Edits to a minibinder against a DUF4258 protein

Target, a DUF4258 domain-containing protein from Leptolyngbyaceae (possibly one domain of it): MGFYLSKHAEQQLERRKIPSELLNSVLERPQQVIEQDDSTHIYQSQLRFENGRSYLLRVVVSAQTEPAIVMTVYKTNQISRYWRSE

Starting binder, 84 residues: QLARLLAEEEDDEDDAREFERFLKYKYFFNIFFRRIREAKRSGSASAREIIARIREIIRRLAREFGDEEYFQFMFEELEEQLRQ

Modelled complex:
Amino acid sequence: MGFYLSKHAEQQLERRKIPSELLNSVLERPQQVIEQDDSTHIYQSQLRFENGRSYLLRVVVSAQTEPAIVMTVYKTNQISRYWRSE
Amino acid sequence: QLARLLAEEEDDEDDAREFERFLKYKYFFNIFFRRIREAKRSGSASAREIIARIREIIRRLAREFGDEEYFQFMFEELEEQLRQ
């Protein structure tokens, strides 16, 4: 599946210094996928960043088109808040 | 050190709110778009009329939420879906 990055998602990657390789790992091999509705998914993975800390990277994906669209990203250390326990 | 931690927490809170706004906007967009595709498929309205109504709704939402970039994305996705 191919992905197109929205301008907002590109801006968030730059603002929060999220390497594209980490984003790609979430898009290609998400650890969890949460279905918000029939065409909106949250891809998320726990990832180790260059500062040595682990963060949850959450990505809103619109699957209505091909390629799918990465609408935005959210990097957080509040892993237990969003992590699904199954 | 404390000031730095508080600044990082504020950035996280801002990003969480923005993430939730995108989910909320996409949810409403999906509802409206589903209705428009159904109307187009049934022949009850022309694509031009459908686009005009959605633009007005999105413009009103943009005024209410004050975020033109989200609505630019929504316009682009809408036009792509209606071409199909």
């Amino acid at each position: 599946m191919g992905f197109y990055l929205s301008k907002h998602a590109e801006q968030q990657l730059e603002r929060r210094k999220i390497p594209s390789e980490l984003l790609n790992s979430v898009l290609e091999r998400p650890q969890q996928v949460i279905e918000q509705d029939d065409s909106t998914h949250i891809y998320q993975s726990q990832l180790r960043f260059e500062n040595g800390r682990s963060y949850l990277l959450r990505v809103v994906v619109s699957a209505q088109t091909e390629p799918a669209i990465v609408m935005t990203v959210y990097k957080t250390n509040q892993i237990s808040r969003y992590w699904r326990s199954e | 050190q404390l000031a730095r931690l508080l600044a990082e927490e504020e950035d996280d809170e801002d990003d969480a709110r923005e993430f939730e706004r995108f989910l909320k906007y996409k949810y409403f967009f999906n509802i409206f778009f589903r209705r428009i595709r159904e109307a187009k498929r049934s022949g009850s309205a022309s694509a031009r009329e459908i686009i005009a109504r959605i633009r007005e709704i999105i413009r009103r939402l943009a005024r209410e939420f004050g975020d033109e970039e989200y609505f630019q994305f929504m316009f682009e996705e809408l036009e792509e879906q209606l071409r199909q």

The site is a set of target strands bearing Ile42, Val60, Met71 and Tyr74, flanked by polar loops and a helix that carries His8 and Arg16. The binder lays helix 1 across it, with helix 3 alongside. All structures and binding changes here come from computation, and none is measured. Each round edits the best design so far, called the parent.

Round 1. K26Y + E77H has the predicted effect of reducing target engagement. Binder Lys26, in helix 1, hydrogen-bonds to target Ser39 and Thr40 and lies against Thr40, Ser62 and Met71. Tyrosine keeps only Met71, so its rigid ring may fit poorly. His77 in helix 3 meets target Thr65, and the starting design remains the parent.

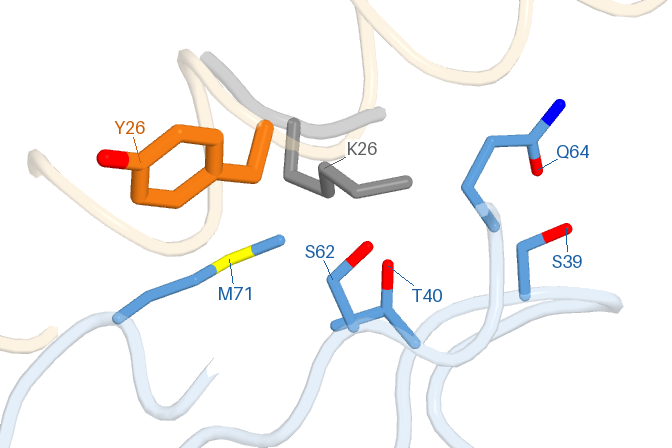
K26Y near target Ser39, Thr40, Ser62 and Met71, with the old side chain gray, the new one orange and target residues blue. The close-ups each come from a single predicted structure, whose polar contacts are dashed; a bond that most other predictions lack is treated as absent in the text.

Round 2. My prediction is that E18A + Y27E + F73Y weakens binding. In the parent, Glu18 rests against target His8, Tyr27 has no lasting contact, and Phe73 grazes target Ser6, Ile69 and Met71. The variant cannot be placed on the target reliably, so there are no new contacts to explain the loss. It is dropped.

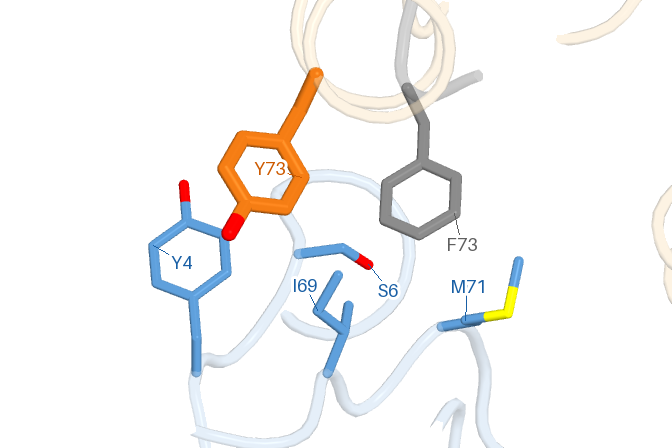
F73Y beside target Tyr4, Ser6, Ile69 and Met71.

Round 3. D12E + A16E + F73R leaves the binder about as potent in the model. The longer Glu12 gives up aspartate's hydrogen bonds to target Tyr74, Thr76 and Gln78 for one to the Asn77 backbone. Glu16 adds a salt bridge to target Arg81, while Arg73 finds no partner. Gains and losses may cancel, and the parent stays.

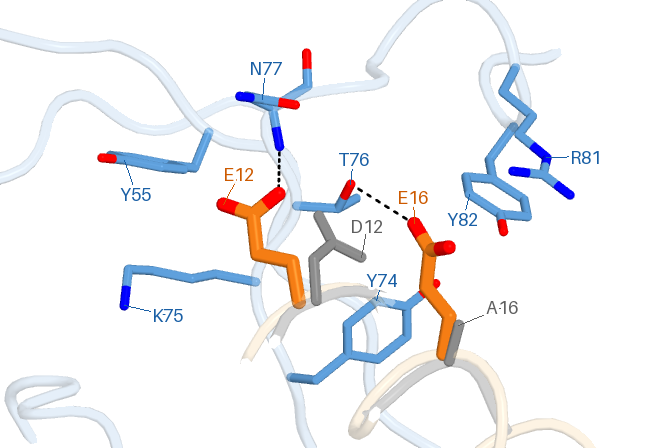
D12E and A16E with target Tyr74, Thr76, Asn77, Arg81 and Tyr82.

Round 4. K26M + Q84R has the computed effect of improving engagement. Met26 gives up lysine's hydrogen bonds and settles against target Val60 and Met71, a nonpolar patch that plausibly suits a flexible, uncharged chain. At the binder's C-terminus, Arg84 reaches target Tyr4, where glutamine had no regular contact. Salt bridges also rearrange along helix 1, and the credit cannot be divided. This becomes the parent.

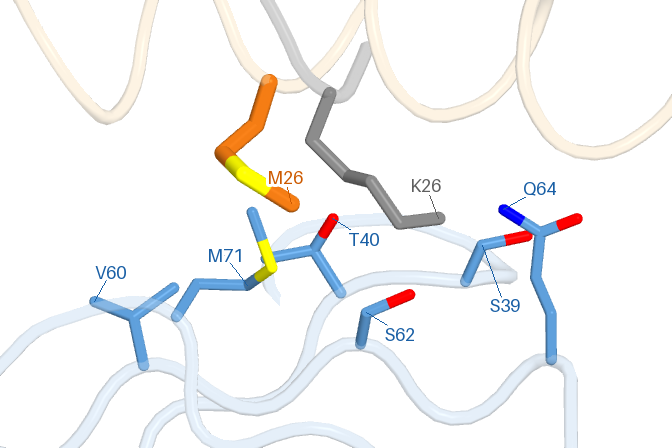
K26M among target Thr40, Val60, Ser62 and Met71.

Round 5. I expect M26I + E77Y to weaken binding. Ile26 touches target Thr40 and Met71 but misses Val60, perhaps because the shorter, branched chain lacks methionine's reach. Tyr77 leaves glutamate's partner, target Ser6, for Gln64 and Thr65. The whole binder shifts too, so either edit could be responsible. Neither is kept.

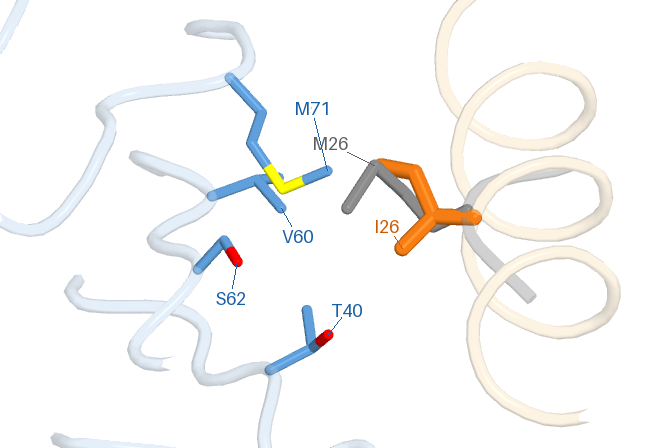
M26I with target Thr40, Val60, Ser62 and Met71.

Round 6. F22M + I31A + F75G makes the binder more potent in the model. Met22 touches the same target residues as phenylalanine did: His8, Met71 and Thr72. Binder positions 31 and 75 have no sustained target contact before or after. Binder Asp11 regains a salt bridge to target Arg16 while Glu13 and Glu18 lose theirs, so the contacts offer no clear explanation. All three edits pass into the new parent.

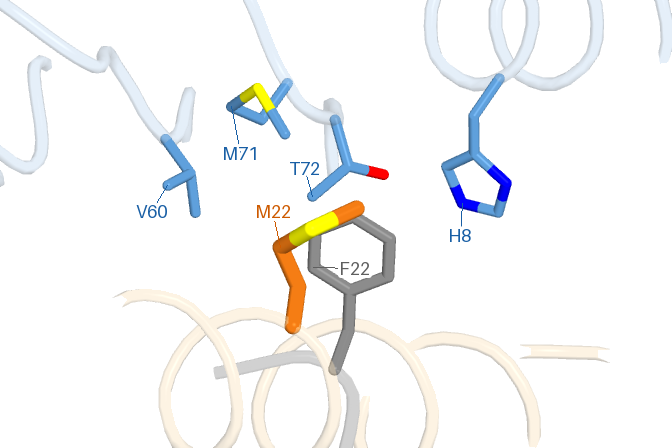
F22M next to target His8, Val60, Met71 and Thr72.

Round 7. R4P + Y27P has little predicted effect on engagement. Neither of the original helix 1 residues holds the target, and of the prolines only Pro27 brushes it, at Asp37. Proline usually disrupts helices, so I read this tolerance cautiously. The parent is unchanged.

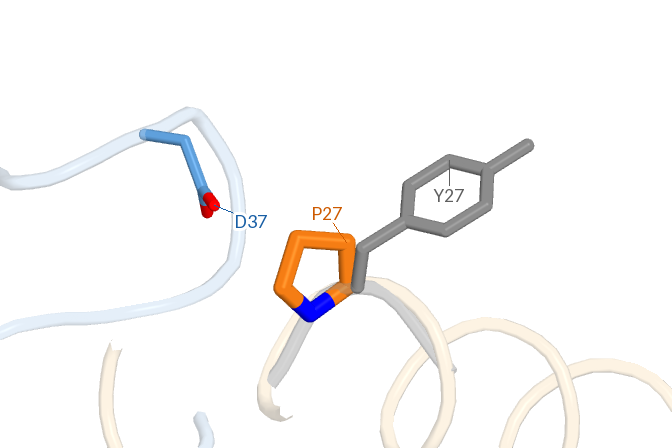
Y27P near target Asp37.

Round 8. My expectation is that D15L + R41K weakens binding. Binder Asp15 forms salt bridges with target Arg15 and Arg16. Leucine lies against target Arg16 and Tyr74 but cannot pair with a charge. Position 41 is clear of the target with either residue, which makes the lost acid the likelier cause. The pair is discarded.

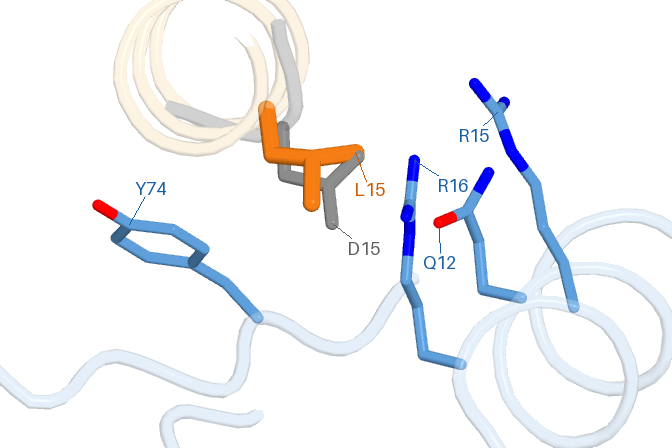
D15L with target Gln12, Arg15, Arg16 and Tyr74.

Round 9. D15E + E80R is predicted to make the binder less potent. Glu15 keeps the bridge to target Arg16 but not Arg15, and binder Asp11 loses its own bridge to Arg16. Arg80 in helix 3 gives up glutamate's faint contact with target Tyr4. Taken with round 8, this suggests that position 15 needs aspartate's short length as well as its charge. The parent stands.

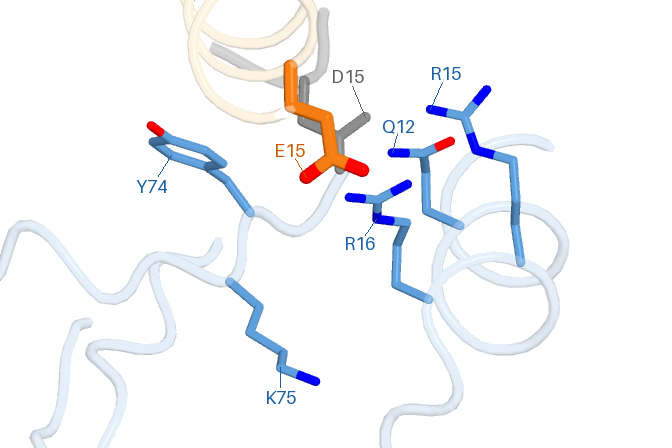
D15E with target Gln12, Arg15, Arg16 and Tyr74.

Round 10. F19G + F73Y leaves computed engagement comparable to the parent's. Binder Phe19 covers target Ile42, Arg58, Val59, Val60, Thr72 and Tyr74, whereas glycine only skims Tyr74. Tyr73 keeps the contact with target His8. The binder shifts, and its Asp14 gains hydrogen bonds to target Thr76 and Gln78, which may offset the missing ring. The edits are not adopted.

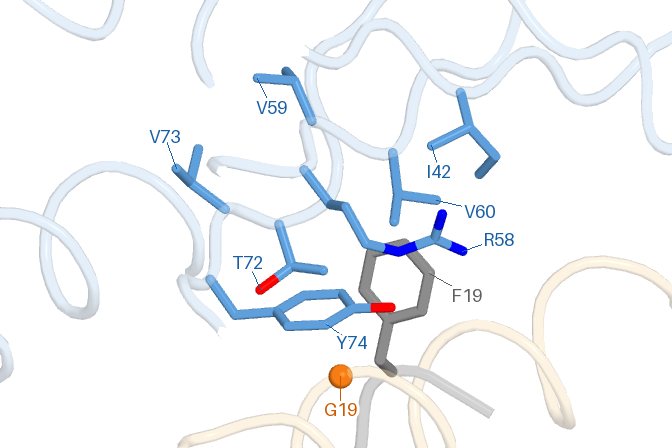
F19G over target Ile42, Arg58, Val60, Thr72 and Tyr74.

Round 11. I predict that D12S + F73T weakens binding greatly. Serine, shorter and uncharged, makes none of Asp12's hydrogen bonds to target Tyr74, Thr76 and Gln78. Thr73 loses target His8, and binder Met26 slips off target Val60 and Ser62. Round 3 tolerates changes at both positions, but there residue 12 stays acidic and Glu16 adds a bridge. The lack of such compensation may explain this drop. The parent is retained.

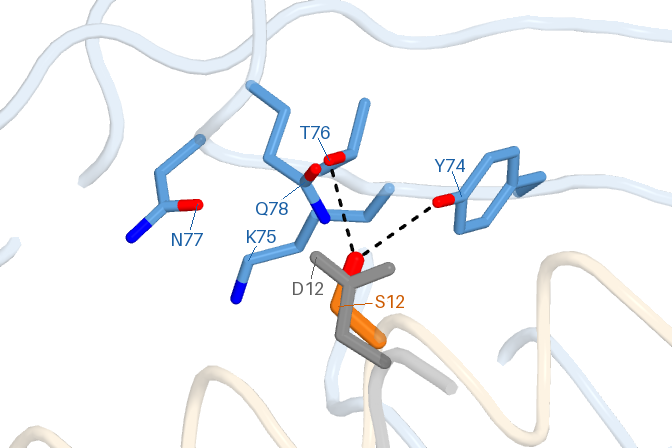
D12S beside target Tyr74, Lys75, Thr76 and Gln78.

Round 12. E8H + R84K lowers the binder's modelled potency. His8 in the binder loses glutamate's marginal contact with target Arg53, and Lys84 still meets target Tyr4. Arginine's flat guanidinium group may suit that ring better than lysine's amine, but these small changes do not settle the cause. Neither edit is carried forward.

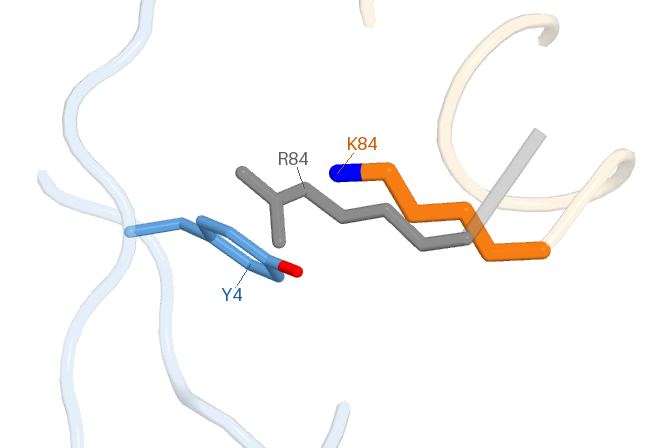
R84K next to target Tyr4.

Round 13. F19D + F33Q + R37N reduces predicted engagement. Asp19 bridges to target Arg58 and hydrogen-bonds to Tyr74, but abandons Ile42 and Val60. Further along helix 1, Gln33 keeps only target Gln64 from phenylalanine's contacts with Gln64, Thr65, Ile69 and Met71. Asn37 loses arginine's hydrogen bond to the Gln64 backbone. Since glycine is tolerated at 19, a charge near nonpolar surface or the other edits may matter more than the missing ring. The variant is set aside.

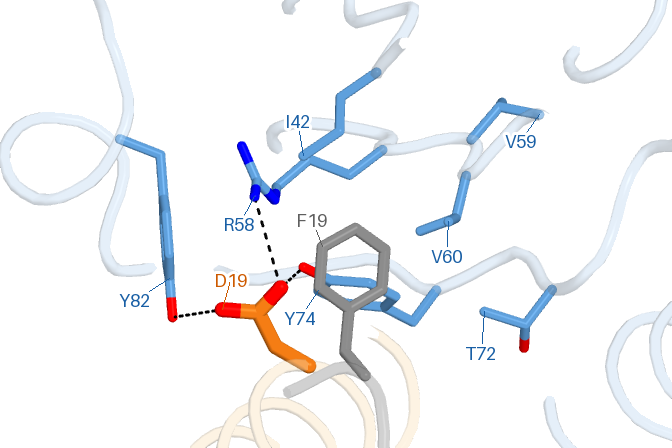
F19D among target Ile42, Arg58, Val60, Tyr74 and Tyr82.

Round 14. I expect E8R + R37Q to leave binding about the same. Binder Arg8 sits near the like charge of target Arg53, and Gln37 loses the hydrogen bond to the target's Gln64 backbone. Binder Asn30 picks up a backbone hydrogen bond with Gln64, possibly compensating. The parent carries on.

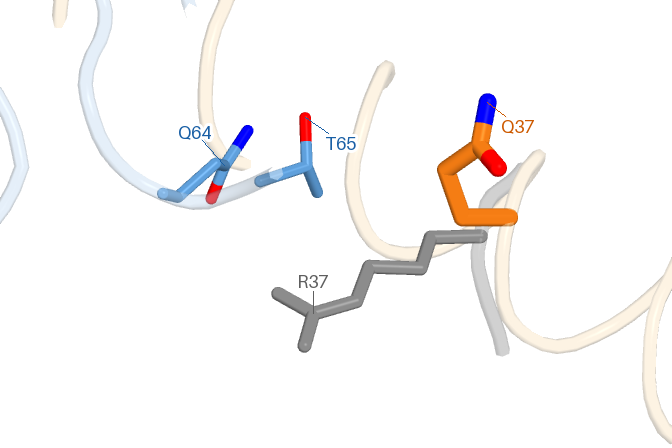
R37Q near target Gln64 and Thr65.

Round 15. D11N + L23M makes the binder neither more nor less potent in the model. Asn11 still touches target Arg16 but, being neutral, loses the salt bridge. Met23 extends leucine's contacts with target Ile42 and Val60 to Gln36 and Thr40. The two may balance, or both may matter little. The parent stays.

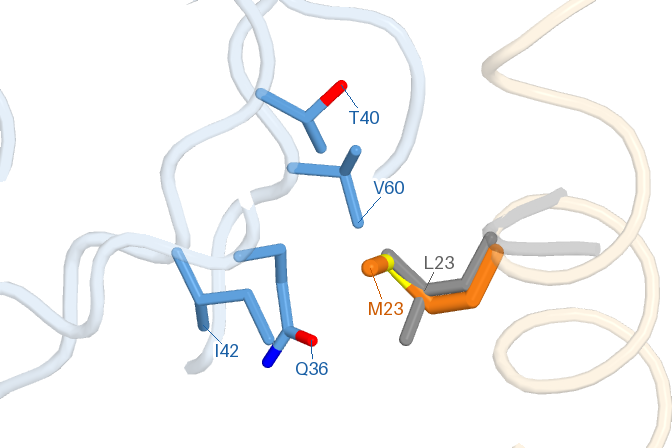
L23M with target Gln36, Thr40, Ile42 and Val60.

Round 16. D11E + F19G + F73Y gives predicted engagement similar to the parent's. Glu11 lets go of target Arg16, Gly19 again gives up the ring's broad contact, and binder Asp12 loses hydrogen bonds to target Tyr74 and Thr76. New ones, from Tyr73 to target Gln11 and binder Glu18 to target Thr72, only partly explain the tolerance. Nothing is kept.

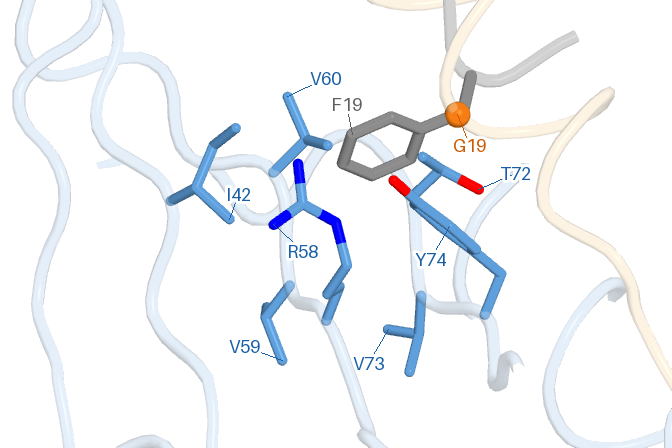
F19G with target Ile42, Arg58, Val59, Val60 and Tyr74.

Round 17. My prediction is that A16E + F33L strengthens binding. Glu16 keeps alanine's contact with target Tyr74 and adds a salt bridge to Arg81 and a hydrogen bond to Tyr82. The smaller Leu33 retains target Gln64 and Thr65, while binder Phe29 takes over Ile69. The same bridge appears in round 3, there with Asp12 altered and no net gain. It probably helps here, though neither edit is tested alone. This becomes the parent.

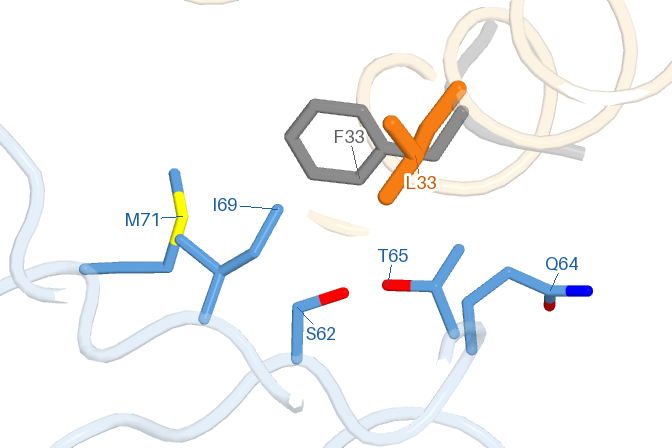
F33L with target Gln64, Thr65, Ile69 and Met71.

Round 18. Y27P + F73I leaves the binder's computed potency about level. Pro27 again just grazes target Asp37, where tyrosine has no regular contact. Ile73 keeps target His8 but loses Met71, suggesting that an aromatic ring is optional here. The parent is kept.

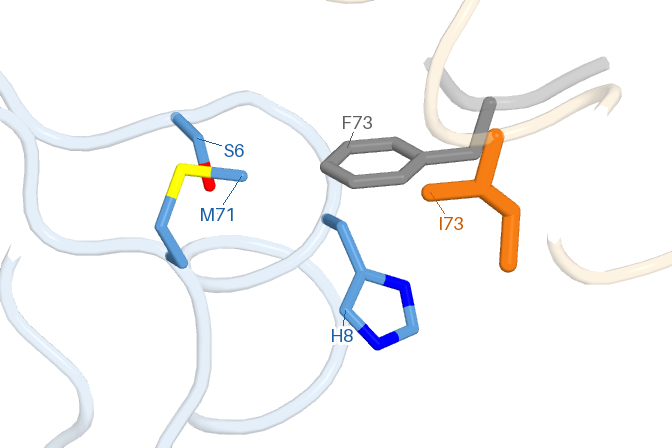
F73I beside target Ser6, His8 and Met71.

The best design is the one from round 17, carrying A16E + F22M + K26M + I31A + F33L + F75G + Q84R. It is predicted to bind far better than the start, and its interface is modelled with confidence.

Final binder: QLARLLAEEEDDEDDEREFERMLKYMYFFNAFLRRIREAKRSGSASAREIIARIREIIRRLAREFGDEEYFQFMGEELEEQLRR

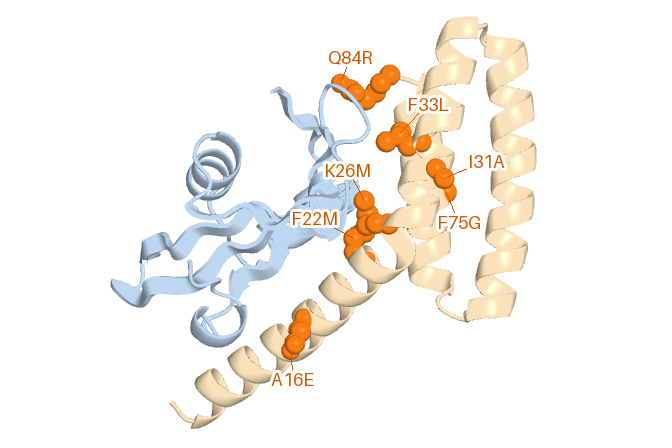
The final complex, with the target pale blue, the binder pale orange and side chains that differ from the start as orange spheres.

The predictions favor a helix that is acidic at one end and nonpolar through the middle, although every inference comes from grouped edits. The acidic end wants Asp12 for target Tyr74, Thr76 and Gln78, Asp15 for Arg16, and Glu16 for Arg81 and Tyr82. The bridge from binder Asp11 looks more dispensable.

In the middle, the binder's Phe19, Met22, Leu23, Met26 and Phe29 cover the target strands around Ile42, Val60, Ile69 and Met71. The model favors flexible methionine at 26, and accepts methionine at 23 and even glycine at 19 when paired with Tyr73. Binder Asn30, Leu33 and Arg34 hold the far edge around target Thr40 and Gln64, while Phe73 meets target His8 and Arg84 meets target Tyr4.

The changes to avoid, each seen in a design with weaker predicted binding, are leucine or glutamate at 15, tyrosine or isoleucine at 26, aspartate at 19 with glutamine at 33, lysine at 84, and above all serine at 12 together with threonine at 73.